# Binder mutations against ATP-dependent Clp protease proteolytic subunit 1

Target, bacterial ATP-dependent Clp protease proteolytic subunit 1: MPTPQKTIYINFFDGIDQTKVNKFIQFTVDAINQHNPTEIYYLISSNGGDVDSGFTLYNFLVSLQGKMTITMHNTGTIDSMANVIFLAGQKRYAAPNASFLYHGIVMNFNAGGYGRTILKEHLSRLDGMEKRMAETISKNSKLTKEELKKFFQQGEGKDVEFALSKDVIHEIKIPSIPQGAIHLAMSFV

Starting minibinder: SNLDVVLYFTDEVDNEPAEKDDGDEVSPDDSFLVVEMFVPGGDPDDYMRAVINLRTGKMRRVVRGTGLTEREKAQMRAIARFFQDLVRLRDVDQ

Computed backbone of the complex, before any changes:
């Protein structure tokens, strides 16, 4: 017997840091346990944030793909690290007036009296973070690592026609949530 | 004393007069490490910007504003030089 399709809709509009990723994961796990869905449909907009926290969330969402469909719908902007998280979706959409912004990674730190080890660590992290973002985005789209390197260095904003042309999204459409659907909002204070 | 550092990559080249310029021969596809250095709690308009070509290891340093002391600039030059040395070591390791 095939499992009946059951979609839950979850709004997320926030940045990405360690605290918010922990709360995102807990909220999603609770919603799965309560509703037993076959699809989670995220209505998402995010300015990005911490790269390592973002990969934790990406990997969590990818871990769900074997159990259910993950759908991502850009309802505003997908910026920086949020582009990686968005690509954890197997189905990907954007509202016609949505945007995708490819910022390069900028590290800010205090040198602590010229600690040479800390300086080397930060350069290594900067290089590794950019490479990991480019690898993940290129693996899940028609964007090449070479294009992404240029976009990160130039801080490129892209519209939904570009995103469609590069298989970042599969369709441009306004979200349509069925009447009576389970629709939840992540709100973190 | 310590410094606040902003670190990022760019493909942009500027021609602003530099306090130090290694005389780089830039290619259109070159990428650069940018190191911007600030005195904590200081005027954000007073800083040093070092740009290091990832391919050649050559550096261009610019001082912005007029409020940096000679001691602060010396500290900033030391950090910039250390990043320049790290870039050159990356090329050997690859």

All structures and changes in binding described here are computed, not measured.

## F9N and F82Y

With F9N and F82Y in the binder, predicted binding is far weaker than for the starting design, the first baseline. F9 originally rests against target L126 and D127, and F82 against target R116 and L119. The mutant has no reliable placement. Both mutations add polarity, which may disrupt this packing.

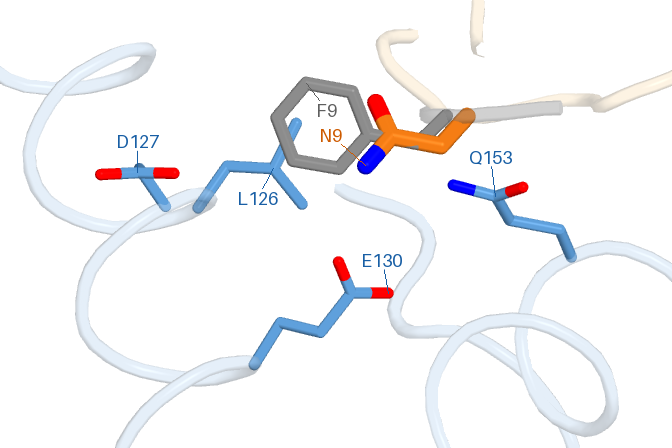
F9N overlaid on the baseline pose near target L126 and D127, with the old side chain gray, the new one orange and target residues blue. These views use one predicted model apiece and draw its polar contacts as dashes; only those that persist from model to model count as bonds in the text.

## L54P, Q75E and F82I

Combining L54P, Q75E and F82I gives a mutant that ranks far lower. In the baseline, helix residues Q75 and F82 cover target Y114, R116 and L119, while loop residue L54 makes no lasting contact. The new binding geometry is uncertain. Proline might distort the binder's fold, but its effect is not isolated.

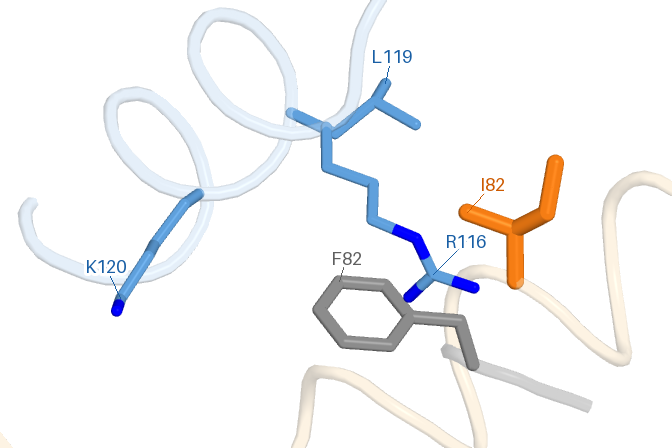
F82I beside target R116, L119 and K120.

## V6Y, L7T and M76V

The modelled interface deteriorates sharply with V6Y, L7T and M76V. Binder V6 and M76 make little or no contact, but L7, on the first strand, pairs its backbone with target M107 and nestles among target F109, H122, L123 and L126. No dependable complex emerges, possibly because small, polar threonine suits that mostly hydrophobic patch poorly.

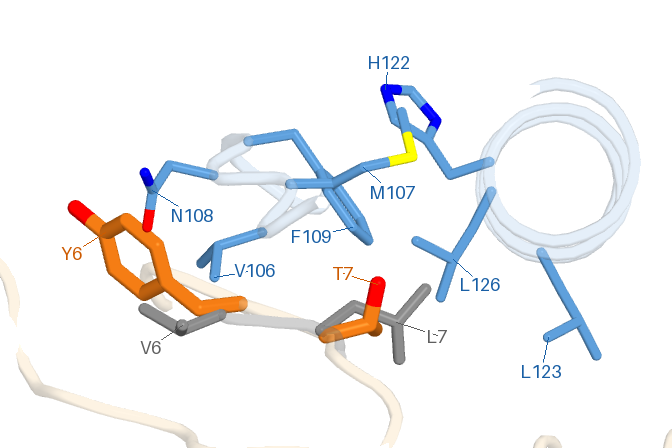
L7T and V6Y overlaid on the baseline pose, with target V106, M107, F109 and L126.

## V5F, Q75L and F83M

The set V5F, Q75L and F83M is computed to be highly unfavorable. Beforehand, strand residue V5 pairs with target F109, Q75 meets target Y114, and F83 contacts target L119 and L123. The mutant cannot be placed confidently. All three replacements are hydrophobic, suggesting that shape also matters.

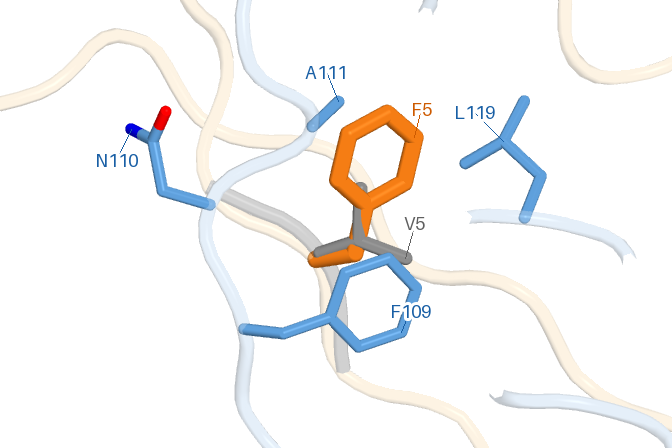
V5F superimposed on the baseline pose near target F109 and L119.

## L33F, I79Q and L86V

Predicted binding is much weaker with L33F, I79Q and L86V. In the baseline, L33 on the third strand touches target L123, while helix residues I79 and L86 cover target Y114, L119, K120 and L123. The new contacts are unresolved, but changing size and polarity together may spoil this largely nonpolar fit.

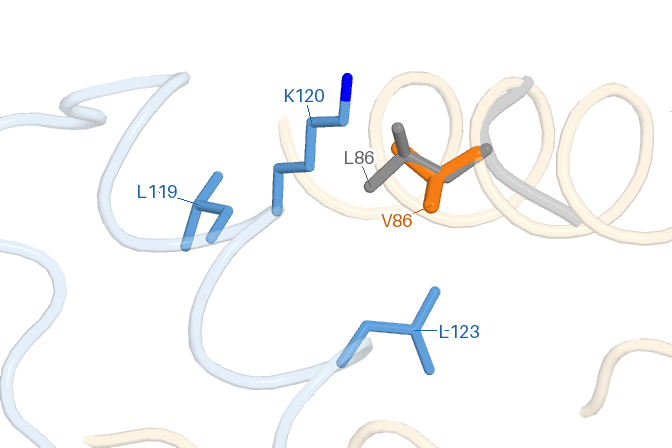
L86V overlaid on the baseline pose beside target L119, K120 and L123.

## D11E and R90L

The D11E and R90L mutant ranks far below the baseline. Loop residue D11 originally hydrogen-bonds to target Q154, and helix residue R90 forms a salt bridge with target D127. No trustworthy pose results. Leucine cannot keep the bridge, and the longer glutamate may misalign the hydrogen bond.

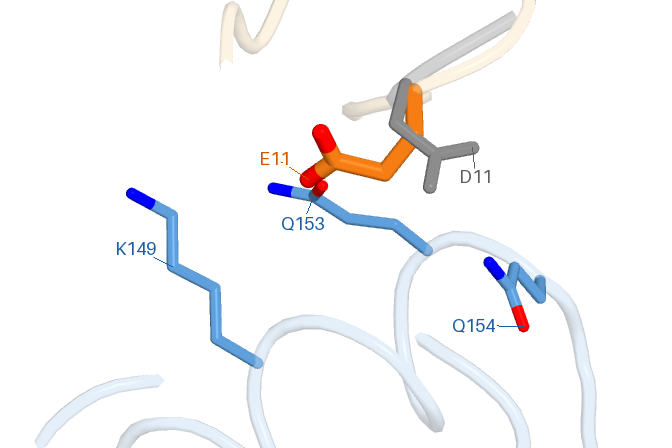
D11E superimposed on the baseline pose near target K149, Q153 and Q154.

## V6T and D11N

With V6T and D11N, the modelled interface improves greatly. V6 only grazes the target's strand, whereas T6 hydrogen-bonds to target N108. Threonine keeps valine's strand-friendly branching and adds a hydroxyl. N11 stays against target Q153 and Q154 without aspartate's charge, though its hydrogen bond to Q154 is absent in this model. Binder D29 also gains a salt bridge with target K150. Either mutation could drive the gain, and both enter the baseline.

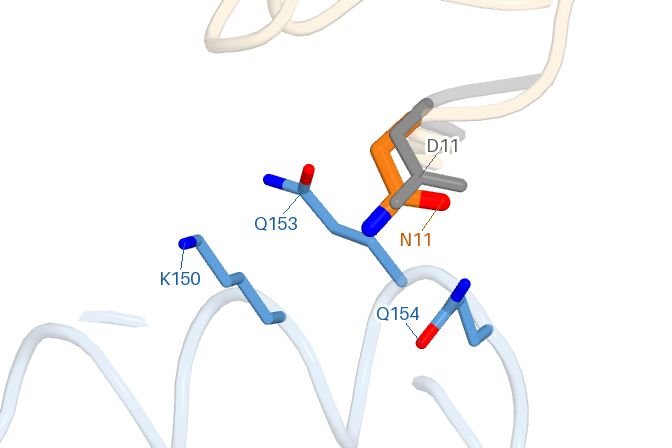
D11N with target K150, Q153 and Q154.

## N2G and L33F

Adding N2G and L33F makes predicted binding much weaker. Glycine gives up the loop's hydrogen bond to target N110. F33 touches target L126 as well as L123, while binder L7 loses contact with both, so the larger ring may be displacing a useful neighbor.

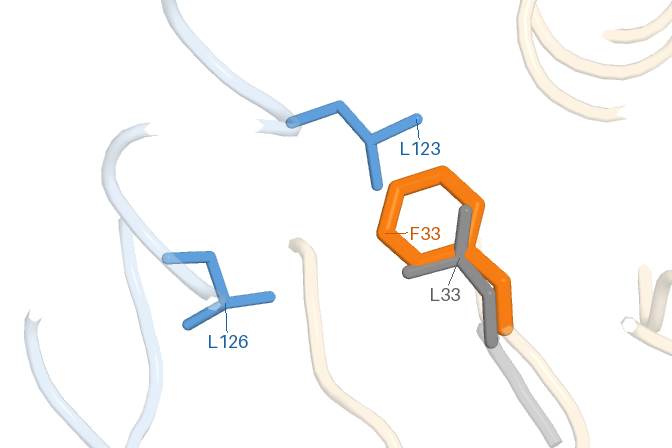
L33F beside target L123 and L126.

## F82I, L89E and D91F

Together, the helix mutations F82I, L89E and D91F are computed to be highly favorable. I82 keeps phenylalanine's contacts with target R116 and L119, and two previously idle positions join in. E89 forms a salt bridge with target R116, and F91 lies against target L123 and D127.

Charge pairing and added hydrophobic burial plausibly explain the gain, although no mutation is tested alone. F82I also appeared in a much lower-ranked mutant, showing how little a combination reveals about one member. All three join V6T and D11N in the baseline.

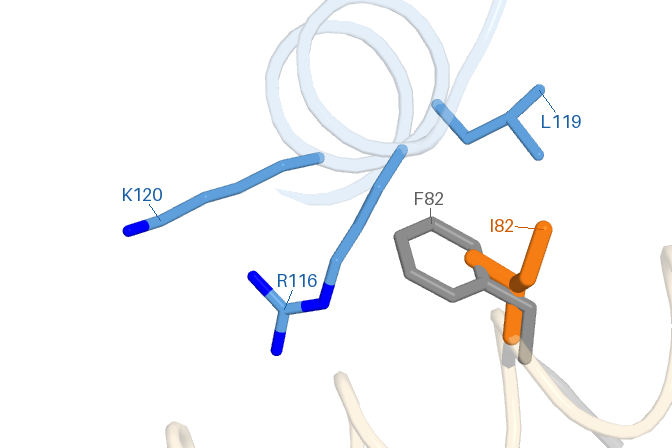
F82I with target R116, L119 and K120.

## V5L and R90H

A mutant carrying V5L and R90H ranks lower. L5 preserves valine's pairing with target F109, though nearby binder hydrogen bonds shift. H90 touches only target K120, giving up arginine's packing on target L123 and S124 and its bridge to D127. Histidine, shorter and mostly neutral, is probably a poor substitute.

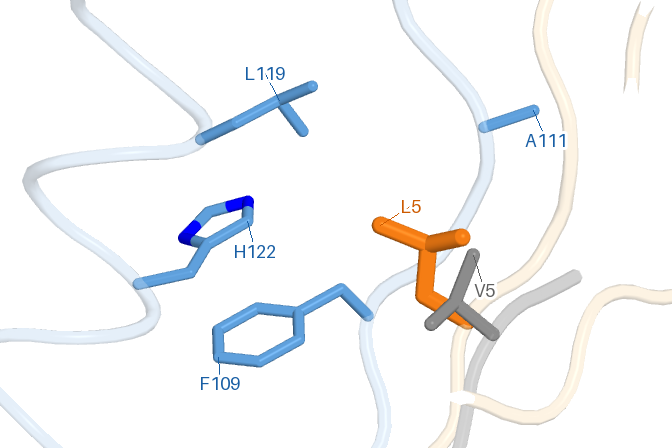
V5L near target F109, A111, L119 and H122.

## L7K and F83M

The modelled interface deteriorates severely under L7K and F83M. K7 loses both leucine's backbone pairing with target M107 and its side-chain packing, probably because burying a charge there is costly. M83 keeps target L119 but exchanges target F109 for M107 and L123.

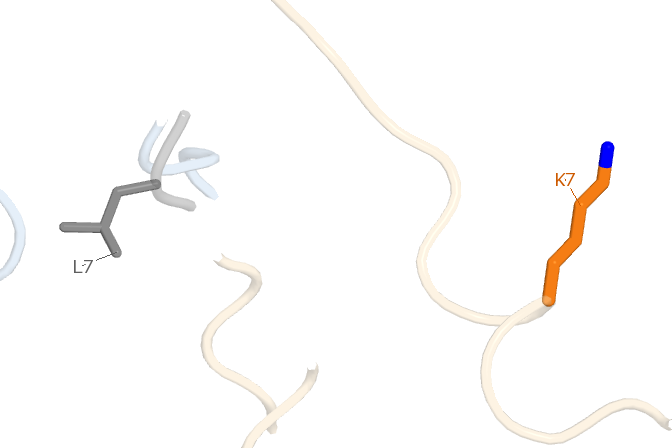
L7K, with the baseline binder overlaid on the mutant's pose.

## F9L, L86I and E89L

Introducing F9L, L86I and E89L leaves predicted binding far weaker. The smaller L9 loses target L123 and D127, keeping L126 and reaching Q153. L89 cannot form the salt bridge to target R116. I86 retains leucine's contacts and adds target L123, so the other two mutations are likelier causes.

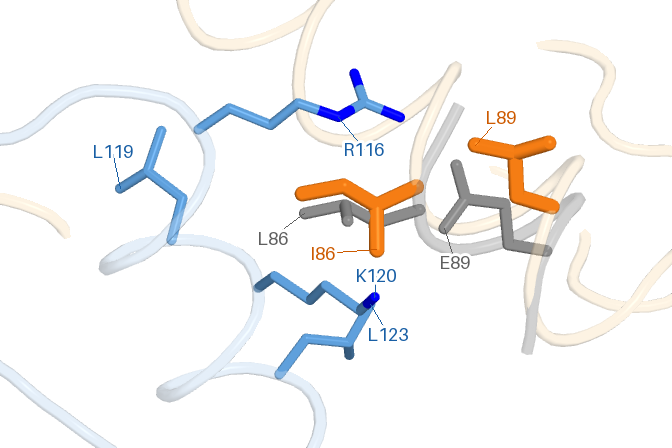
L86I and E89L with target R116, L119, K120 and L123.

## L7Y, E89H and F91Y

The combination of L7Y, E89H and F91Y is computed to be unfavorable. Y7 keeps the strand pairing and hydrogen-bonds to target H122, while Y91 trades packing on target D127 for a hydrogen bond. H89 loses the bridge to target R116. The new bonds may not repay that loss and the cost of stripping water from the hydroxyls.

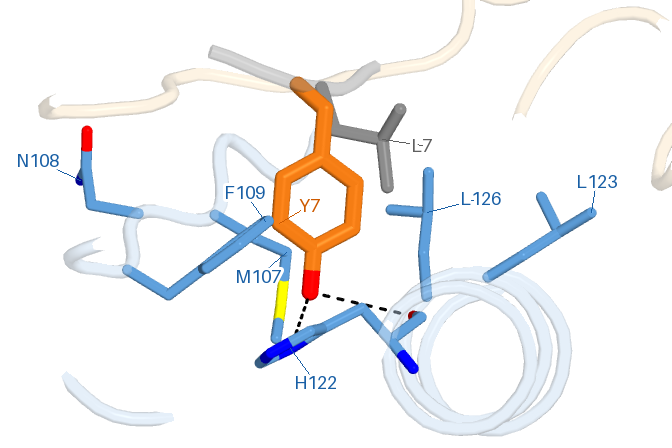
L7Y among target M107, F109, H122 and L126.

## V87F and F91H

With V87F and F91H, the design ranks much lower. V87 only brushes target L123, and F87 finds no stable contact. H91 loses phenylalanine's hold on target L123 and D127, and binder F9 and R90 also leave L123. The more polar ring may suit this patch poorly.

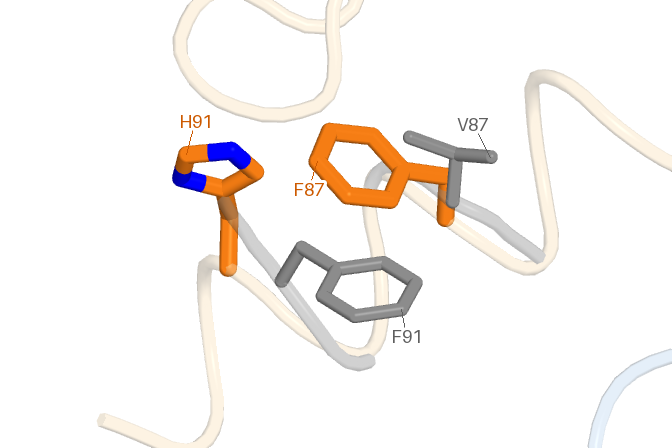
F91H and V87F, with the baseline binder overlaid on the mutant's pose.

## N2D and V87Y

Predicted binding weakens greatly with N2D and V87Y. Both positions previously skim the target, but D2 now hydrogen-bonds to target N110 and Y87 leans on target L123. Binder F83 also gains L123, while F9 and R90 lose it, suggesting that bulk at position 87 disturbs the surrounding fit.

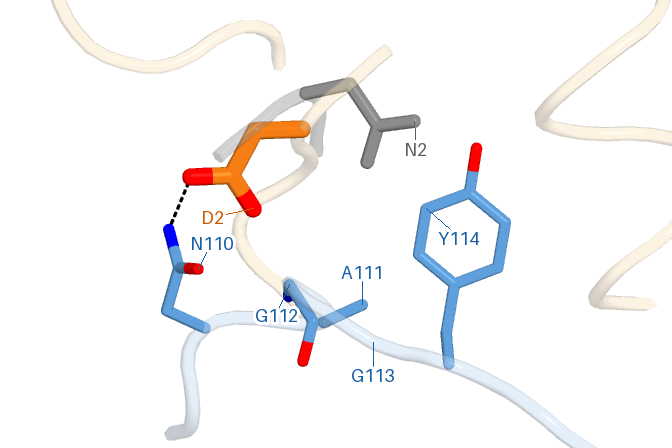
N2D near target N110, A111 and G112.

## What the predictions favor

The best design carries V6T, D11N, F82I, L89E and D91F, and ranks far above the start.

Final sequence: SNLDVTLYFTNEVDNEPAEKDDGDEVSPDDSFLVVEMFVPGGDPDDYMRAVINLRTGKMRRVVRGTGLTEREKAQMRAIARIFQDLVRERFVDQ

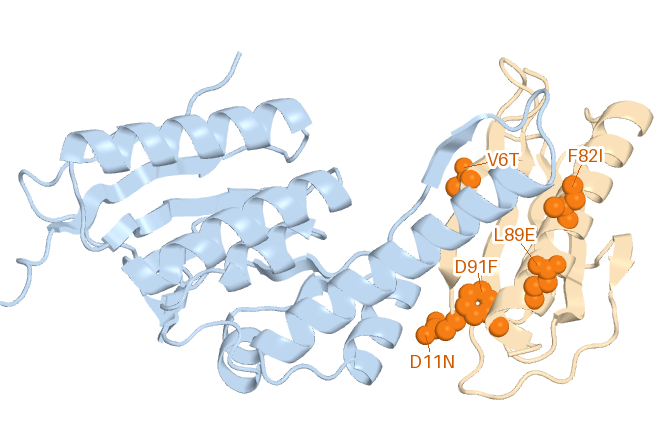
The final complex, with the target pale blue, the binder pale orange and the mutated side chains as orange spheres.

The predictions favor a binder strand that pairs with target M107 and F109, with hydrophobic V5, L7 and F9 and a hydroxyl at position 6 for target N108. In the binder's loops, polar N11 and S31 meet target K149, Q153 and Q154.

Along the helix, they favor hydrophobic I82, F83, L86 and F91 around target L119 and L123, an acid at position 89 for target R116, and arginine at 90 for target D127.

They disfavor polar or charged residues at binder position 7, smaller ones at 9, aromatic bulk at 33 or 87, more polar rings at 91, and loss of either helix salt bridge. Because every mutant combines mutations, these preferences remain inferences.